Mutating a nanobody against a bacterial plasmid stabilization protein

The target is a bacterial plasmid stabilization protein: MKSVPIMAYRVDLTERAARDLTRLYQTINAADSTLARAWFNGLETVILSLDEHPARGAAVPEDDTLRQLLHGRKGHRYRIIYAIDETNRVVTVLHIRHGSRDAFMPDEPA

The starting nanobody, numbered sequentially rather than by an antibody scheme, is: EVQLVESGGGVVQPGGSLRLSCVASRIISDGSIMAWYRQTPGNQRDWLATIFFSGATNYADSVKGRFTVSRDNAKNTVYLQMNSLRPEDTALYYCRDHSTGYWGQGTLVTVSS

Co-folded model of the target and the binder:
């Protein structure tokens, strides 16, 4: 048994997820609103927390190979949709979507 | 179109330090997620570090504790401070605007006695 500490997961974002975050940052005016920026910083904290215990997220009902966490409150709740690669210890964030959207479709255009 | 220009590469001895810069042609403080990668000949580009809008950072295990990424919004610049350099850190270093997918041209770091 090796004595090396358990290594955290790498948290990656797809280009789509990075675009989702950029658009959200701009839409809520996080650059100029202290309240919006604090909310957005919380979202980034949740995303980065996936480096530990990523399996804690609920299975995505539409595709049980994917997981999700939620950020925000009613009316402003966003889904952080991600995949876990246990072999390489990588979590890949695929989408940031508003929680009131229709069911997630993995192939939908950006 | 985004242009990214890396600089600060050079030759250092093992244990040395270098600071790389990445200057962007557009305002990166308005929502850019920026990252550093490196590449050795014949291999894929390896991710090293990401800096988020908030200034929060994420590092590859191979560089955690030795490399630090930071940003200066007034200069549209992202930095990579590399300490305790090892011969295996020898590579071409790239910055990337993760939201657009654009890459810089790279800056060469050689760690050699």
């Amino acid at each position: 048994m090796k004595s090396v500490p358990i290594m955290a997961y790498r948290v990656d974002l797809t280009e789509r997820a990075a675009r989702d975050l950029t658009r959200l940052y701009q839409t809520i005016n996080a650059a100029d609103s202290t309240l919006a920026r604090a909310w957005f910083n919380g979202l980034e904290t949740v995303i980065l927390s996936l480096d530990e215990h990523p399996a804690r997220g609920a299975a995505v009902p539409e595709d049980d190979t994917l997981r999700q966490l939620l950020h925000g409150r009613k009316g402003h709740r966003y889904r952080i949709i991600y995949a876990i690669d246990e072999t390489n210890r990588v979590v890949t964030v695929l989408h940031i979507r508003h929680g009131s959207r229709d069911a997630f479709m993995p192939d939908e255009p950006a | 179109e985004v242009q990214l220009v890396e600089s600060g590469g050079g030759v250092v001895q093992p244990g040395g330090s270098l600071r790389l810069s990445c200057v962007a042609s557009r305002i990166i403080s308005d929502g850019s997620i920026m990252a550093w990668y490196r590449q050795t000949p014949g291999n894929q580009r390896d991710w090293l570090a990401t800096i988020f809008f908030s200034g929060a950072t994420n590092y590859a295990d191979s560089v955690k504790g030795r490399f630090t990424v930071s940003r200066d919004n007034a200069k549209n610049t992202v930095y990579l401070q590399m300490n305790s350099l090892r011969p295996e850190d020898t590579a071409l270093y790239y910055c990337r605007d993760h939201s657009t997918g654009y890459w810089g041209q790279g800056t060469l770091v050689t760690v050699s006695s």

All complexes described here are models, and all outcomes are predictions drawn from them rather than measurements.

The first mutant changes the nanobody's phenylalanine 53 to leucine in CDR2 and serine 99 to aspartate in CDR3. Phe53 rests against target Leu21, Thr22, Tyr25, Phe40 and Glu44, while Ser99 hydrogen-bonds to Thr22. The pair is predicted to destabilize the complex, so the starting design remains the reference, the best design so far, on which each mutant is built. No reliable pose emerges to show which mutation is responsible.

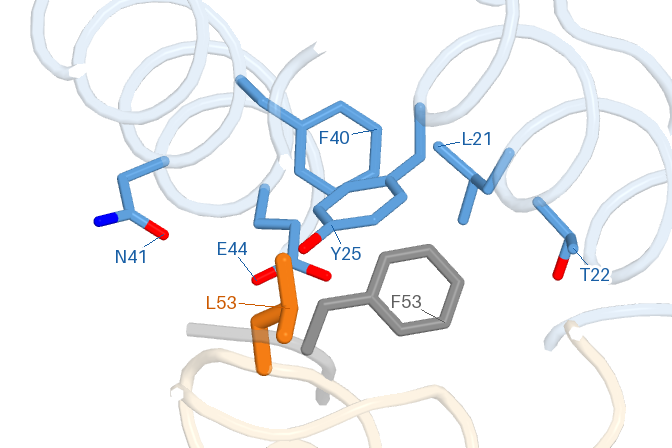
Phenylalanine 53 to leucine near target Tyr25 and Phe40, with the old side chain gray, the new one orange and target residues blue. Only one of the repeated predictions is pictured each time, with dashes for its possible hydrogen bonds; the description keeps to bonds found in a majority of the models.

In CDR1, isoleucine 33 to proline alters a residue touching target Ala18 and Leu21. The modelled interface improves, and this mutant becomes the reference. Pro33 keeps both contacts, while nanobody Phe52 gains target Leu21, Ser99 gains Ala18, and Phe53 loses Phe40. Proline restricts the backbone and may hold the loop in a favorable shape.

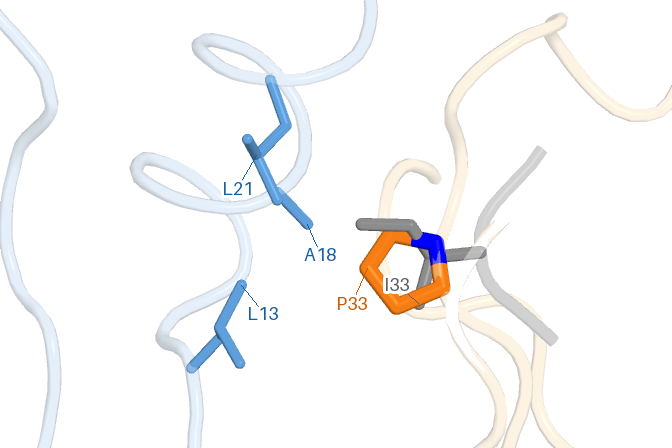
Isoleucine 33 to proline beside target Leu13, Ala18 and Leu21.

Next, glycine 31 to arginine in CDR1 accompanies phenylalanine 53 to tyrosine. Gly31 only grazes the target helices; Phe53 lies against target Tyr25 and hydrogen-bonds through its backbone to Glu44. The mutant is a far poorer predicted binder and cannot be placed with confidence. Both mutations add bulk and polarity, which may not suit this largely hydrophobic patch.

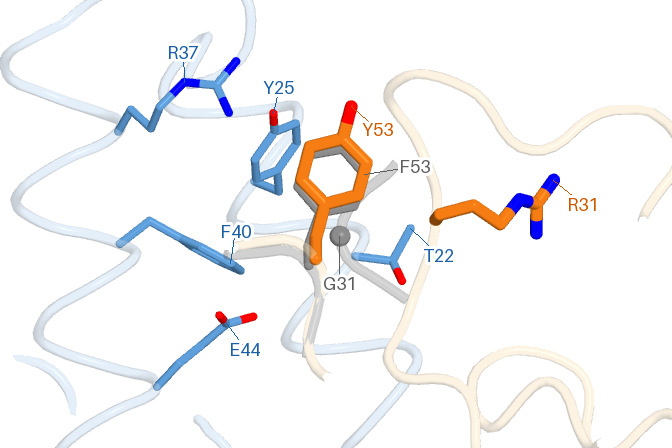
Glycine 31 to arginine and phenylalanine 53 to tyrosine, laid onto the reference pose near target Tyr25 and Phe40.

Within CDR2, phenylalanine 52 to leucine is paired with alanine 56 to leucine. Phe52 contacts target Leu13, Leu21, Glu44, Ile47 and Leu48, whereas Ala56 just brushes Leu48. The combination is predicted to be very harmful and yields no dependable pose. Leucine may cover less surface than the aromatic ring, or crowd position 56.

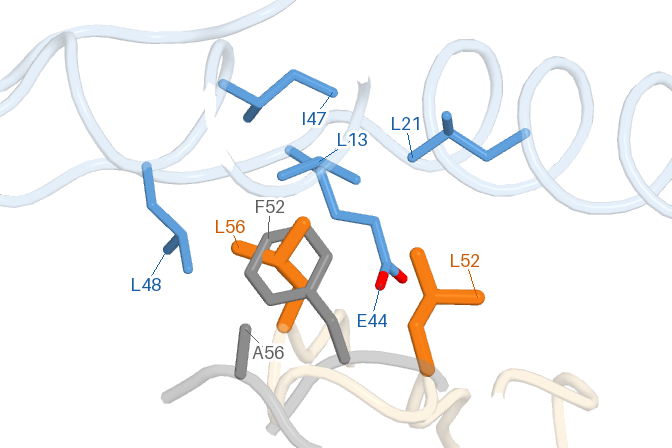
Phenylalanine 52 and alanine 56 to leucine near target Leu13, Ile47 and Leu48.

Another mutant combines phenylalanine 53 to glycine, histidine 98 to glutamate and serine 99 to alanine. Phe53 touches target Tyr25, His98 in CDR3 lies loosely near Asp12 and Glu15, and Ser99 meets Ala18 and Arg19. The modelled interface deteriorates sharply, leaving the pose uncertain. Lost hydrophobic packing and repulsion between acidic side chains are both plausible causes.

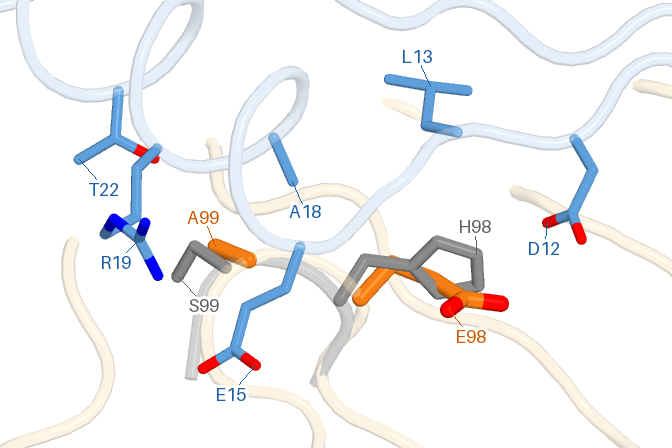
Serine 99 to alanine and histidine 98 to glutamate, laid onto the reference pose near target Asp12, Glu15 and Ala18.

Threonine 100 to aspartate changes a CDR3 residue at the edge of target Glu15. It is predicted to be harmful. Asp100 finds no lasting partner, although nanobody Asp61 now touches target Met7 and Arg96 forms a salt bridge with Glu15. These gains do not explain the decline, which may reflect negative charge placed near Glu15.

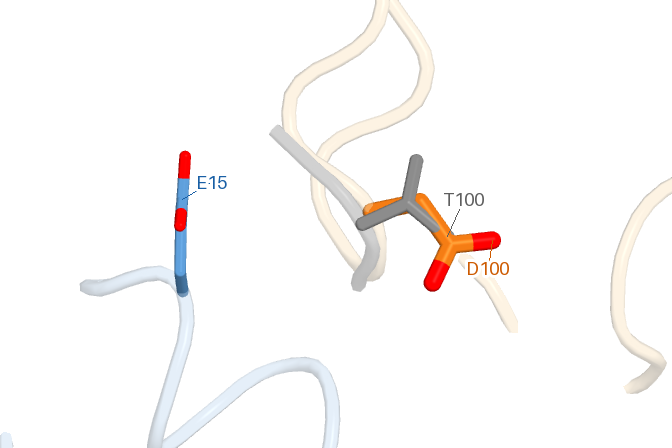
Threonine 100 to aspartate near target Glu15.

Serine 99 to phenylalanine replaces the small residue against target Ala18 and Arg19. This is predicted to destabilize the complex greatly, and no convincing pose remains. The ring is probably too large for a position so close to the helix.

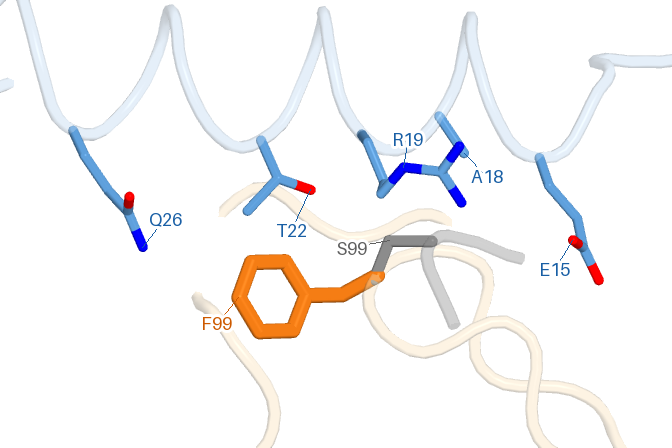
Serine 99 to phenylalanine beside target Ala18, Arg19 and Thr22.

Still on the Pro33 reference, glycine 31 to isoleucine and phenylalanine 53 to isoleucine join asparagine 58 to lysine in CDR2. Gly31 makes little contact, Phe53 meets target Tyr25, and Asn58 meets Leu48. The mutant is a far better predicted binder and becomes the reference. Ile31 leans on target Tyr25 and hydrogen-bonds through its backbone to Thr22. Ile53 fits against Leu21, Tyr25 and Phe40, retaining the backbone bond to Glu44. Lys58 keeps Leu48 and adds a salt bridge to target Asp51. Among the neighboring adjustments, nanobody Asp30 trades Tyr25 for a hydrogen bond to Gln26, and Pro33 and Phe52 release Leu21. Fuller hydrophobic packing and the new charge pair probably help, but their contributions cannot be separated.

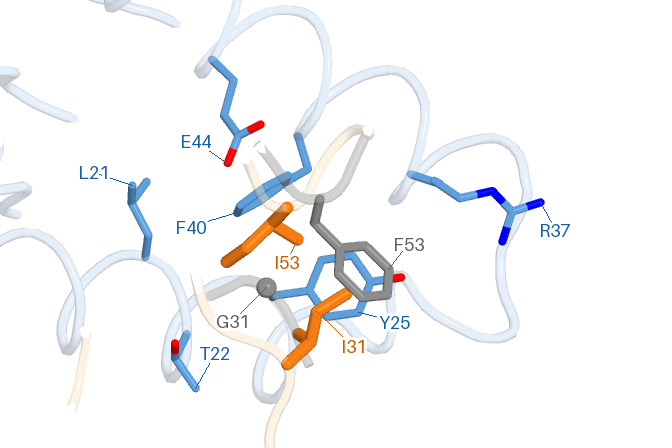
Phenylalanine 53 and glycine 31 to isoleucine near target Leu21, Thr22, Tyr25 and Phe40.

The following mutant carries aspartate 30 to glycine in CDR1, isoleucine 53 to phenylalanine and serine 99 to alanine. Asp30 bonds to target Gln26, Ile53 fills the patch around Phe40, and Ser99 now bonds to Thr22 and the Ala18 backbone. The modelled interface deteriorates severely, with no trustworthy pose. Lost hydrogen bonds, a looser CDR1 and the returning ring could each contribute.

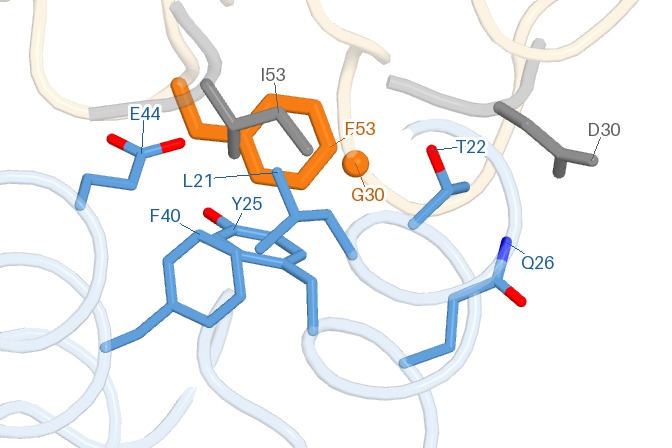
Isoleucine 53 to phenylalanine and aspartate 30 to glycine near target Tyr25, Gln26 and Phe40.

Serine 54 to threonine adds a methyl group in CDR2. Ser54 touches target Asn41 and hydrogen-bonds to Glu44 through both backbone and side chain. The mutation is predicted to be very harmful, and the nanobody's placement becomes unclear. The methyl may prevent the hydroxyl from aligning with Glu44.

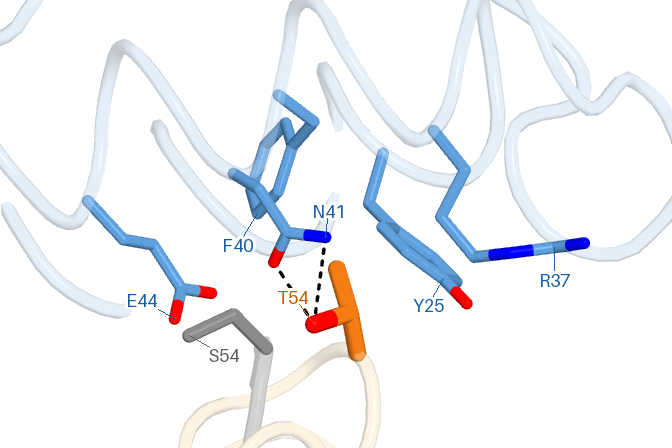
Serine 54 to threonine beside target Asn41 and Glu44.

Isoleucine 53 to methionine alters the side chain lying on target Leu21, Tyr25 and Phe40. The result is a poorer predicted binder. Met53 gains Thr22 but loses Tyr25, and nanobody Ser54 no longer packs against Glu44. A flexible, unbranched chain seems to fill this site less well than isoleucine.

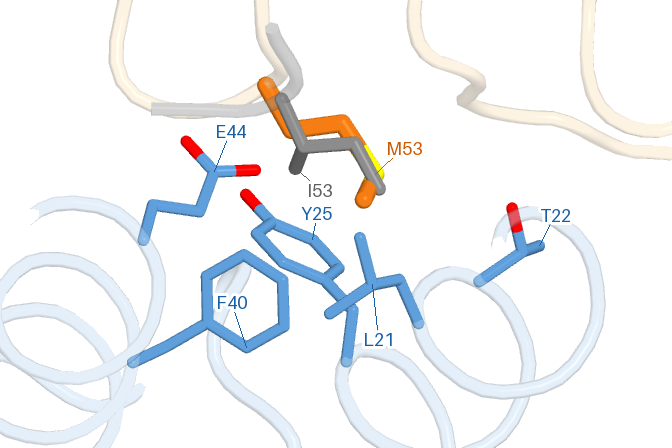
Isoleucine 53 to methionine among target Leu21, Thr22, Tyr25 and Phe40.

Aspartate 30 to leucine, isoleucine 31 to methionine and isoleucine 53 to leucine come next. Between them, the old residues bond to target Thr22, Gln26 and Glu44 and pack around Tyr25. The set is predicted to destabilize the complex strongly and gives no clear pose. Since every replacement is hydrophobic, side-chain shape or the Gln26 bond may matter more than hydrophobicity alone.

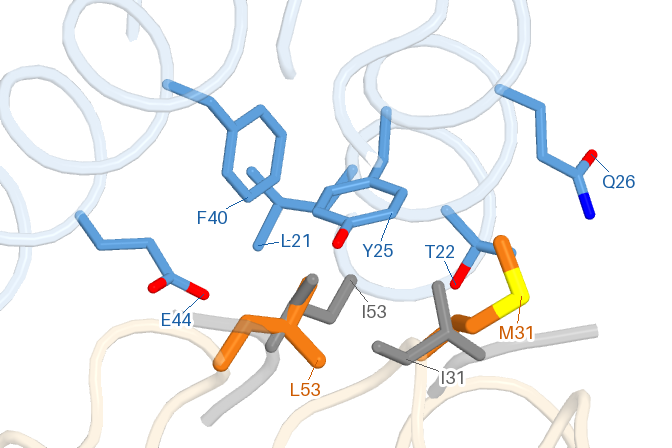
Isoleucine 53 to leucine and isoleucine 31 to methionine near target Thr22, Tyr25 and Phe40.

Isoleucine 31 to valine and serine 99 to alanine trim residues that touch target Tyr25 and Ala18, respectively, and that both bond to Thr22. The pair is predicted to be harmless, without benefit, so the reference stands. Val31 preserves the isoleucine's contacts, and Ala99 still meets Ala18 and Arg19 without the serine's hydrogen bonds. Small size may matter more at position 99 than the hydroxyl.

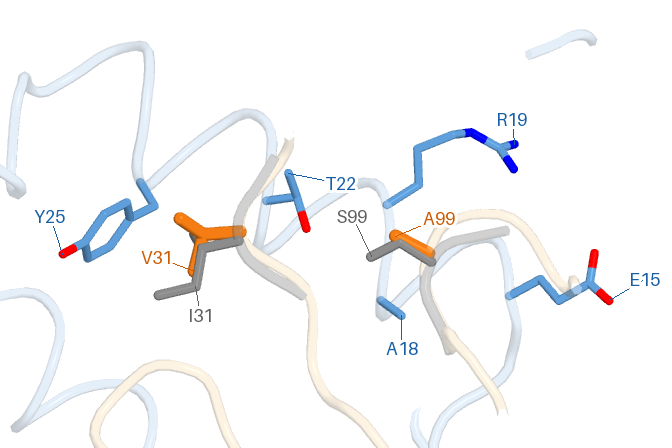
Serine 99 to alanine and isoleucine 31 to valine near target Ala18, Thr22 and Tyr25.

Serine 54 to leucine exchanges the hydroxyl bonded to target Glu44 for a hydrocarbon group. The modelled interface deteriorates markedly. Leu54 reaches target Tyr25, Arg37, Phe40 and Asn41, and nanobody Phe52 gains Ile47, but position 54 now bonds to Glu44 only through its backbone. Extra packing apparently cannot replace the side-chain bond.

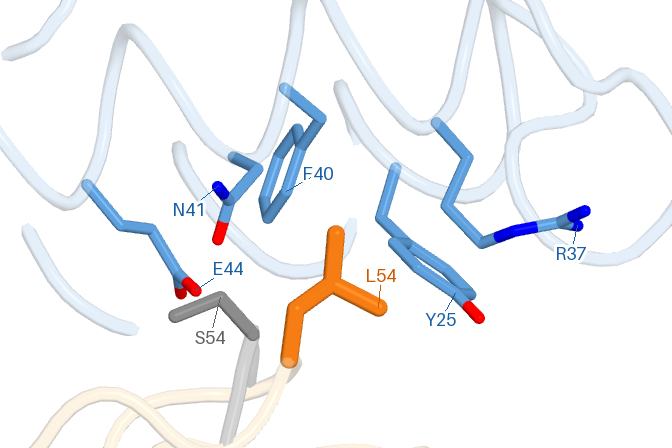
Serine 54 to leucine among target Arg37, Phe40, Asn41 and Glu44.

Aspartate 30 to threonine and serine 54 to threonine alter the partners of target Gln26 and Glu44. This mutant is a much poorer predicted binder. The pose shifts, Thr30 scarcely reaches target Thr22, and Ser99 loses its bond to Ala18. Thr54 keeps the backbone bond to Glu44 but not the side-chain bond, again suggesting that serine's geometry matters.

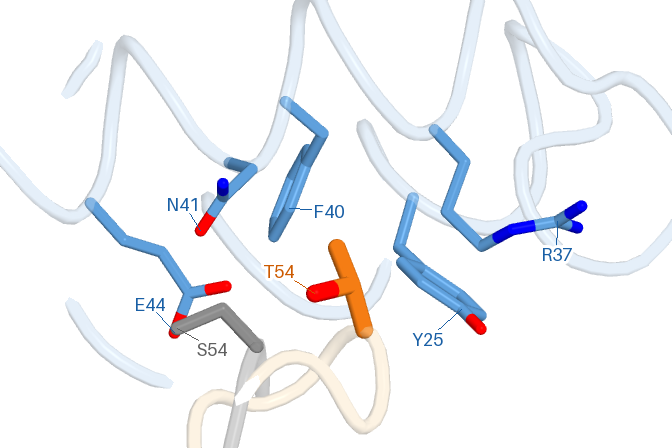
Serine 54 to threonine near target Phe40, Asn41 and Glu44.

Serine 54 to threonine is then combined with arginine 96 to alanine and serine 99 to arginine in CDR3. Ser54 holds target Glu44, Arg96 only skims Glu15, and Ser99 sits against Ala18 and Arg19. The mutations are predicted to be very harmful, and no pose is well defined. Thr54 alone could account for this, so little can be inferred about the others.

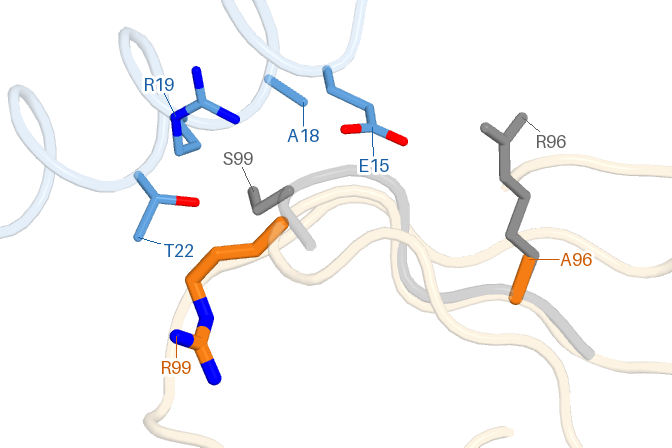
Serine 99 to arginine and arginine 96 to alanine near target Glu15, Ala18 and Arg19.

Histidine 98 to arginine and threonine 100 to tyrosine replace CDR3 residues with only marginal contacts around target Glu15. The pair is predicted to stabilize the complex and is kept. Arg98 hydrogen-bonds to the backbone of target Leu13, Tyr100 lies against Arg19 and Thr22, and the Ser99 backbone gains a bond to Arg19. The longer side chains probably close gaps, and arginine may suit the acidic surroundings, though neither mutation is tested alone.

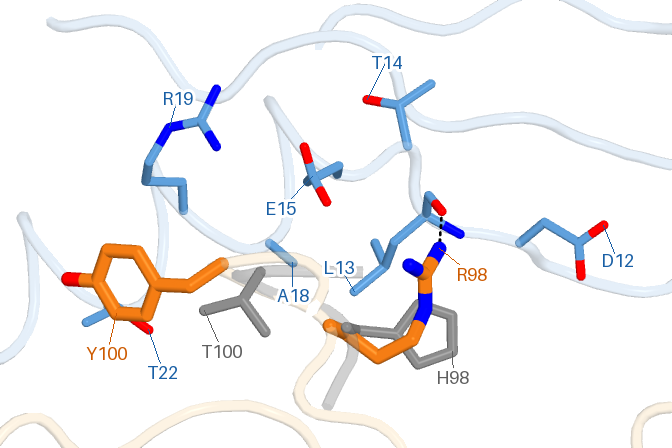
Histidine 98 to arginine and threonine 100 to tyrosine near target Leu13, Arg19 and Thr22.

The best design overall carries Ile31, Pro33, Ile53, Lys58, Arg98 and Tyr100. It has a confidently modelled interface and is a far better predicted binder than the starting nanobody: EVQLVESGGGVVQPGGSLRLSCVASRIISDISPMAWYRQTPGNQRDWLATIFISGATKYADSVKGRFTVSRDNAKNTVYLQMNSLRPEDTALYYCRDRSYGYWGQGTLVTVSS

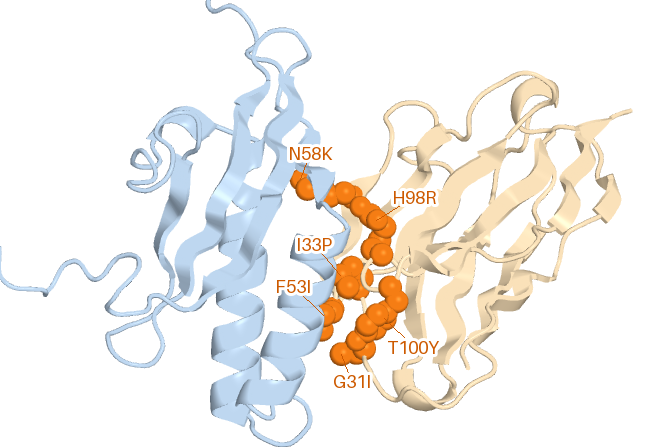
The final complex, with the target pale blue, the nanobody pale orange and side chains that differ from the start as orange spheres.

Against this target, the predictions favor closely fitted hydrophobic groups on the binder: Phe52 against target Leu13 and Leu48, Ile53 against Leu21, Tyr25 and Phe40, isoleucine or valine at 31 beside Tyr25, and Pro33 by Ala18. They strongly favor serine at 54, bonded to target Glu44 through both backbone and hydroxyl. Around this center, with support only from combined mutations, they favor Asp30 facing target Gln26, Lys58 facing Asp51, Arg98 reaching the Leu13 backbone, and Tyr100 covering Arg19 and Thr22. Position 99 fares best with a small residue such as serine or alanine. The predictions disfavor threonine or leucine at 54, methionine at 53, a bulky ring at 99, and added negative charge in CDR3 near target Glu15.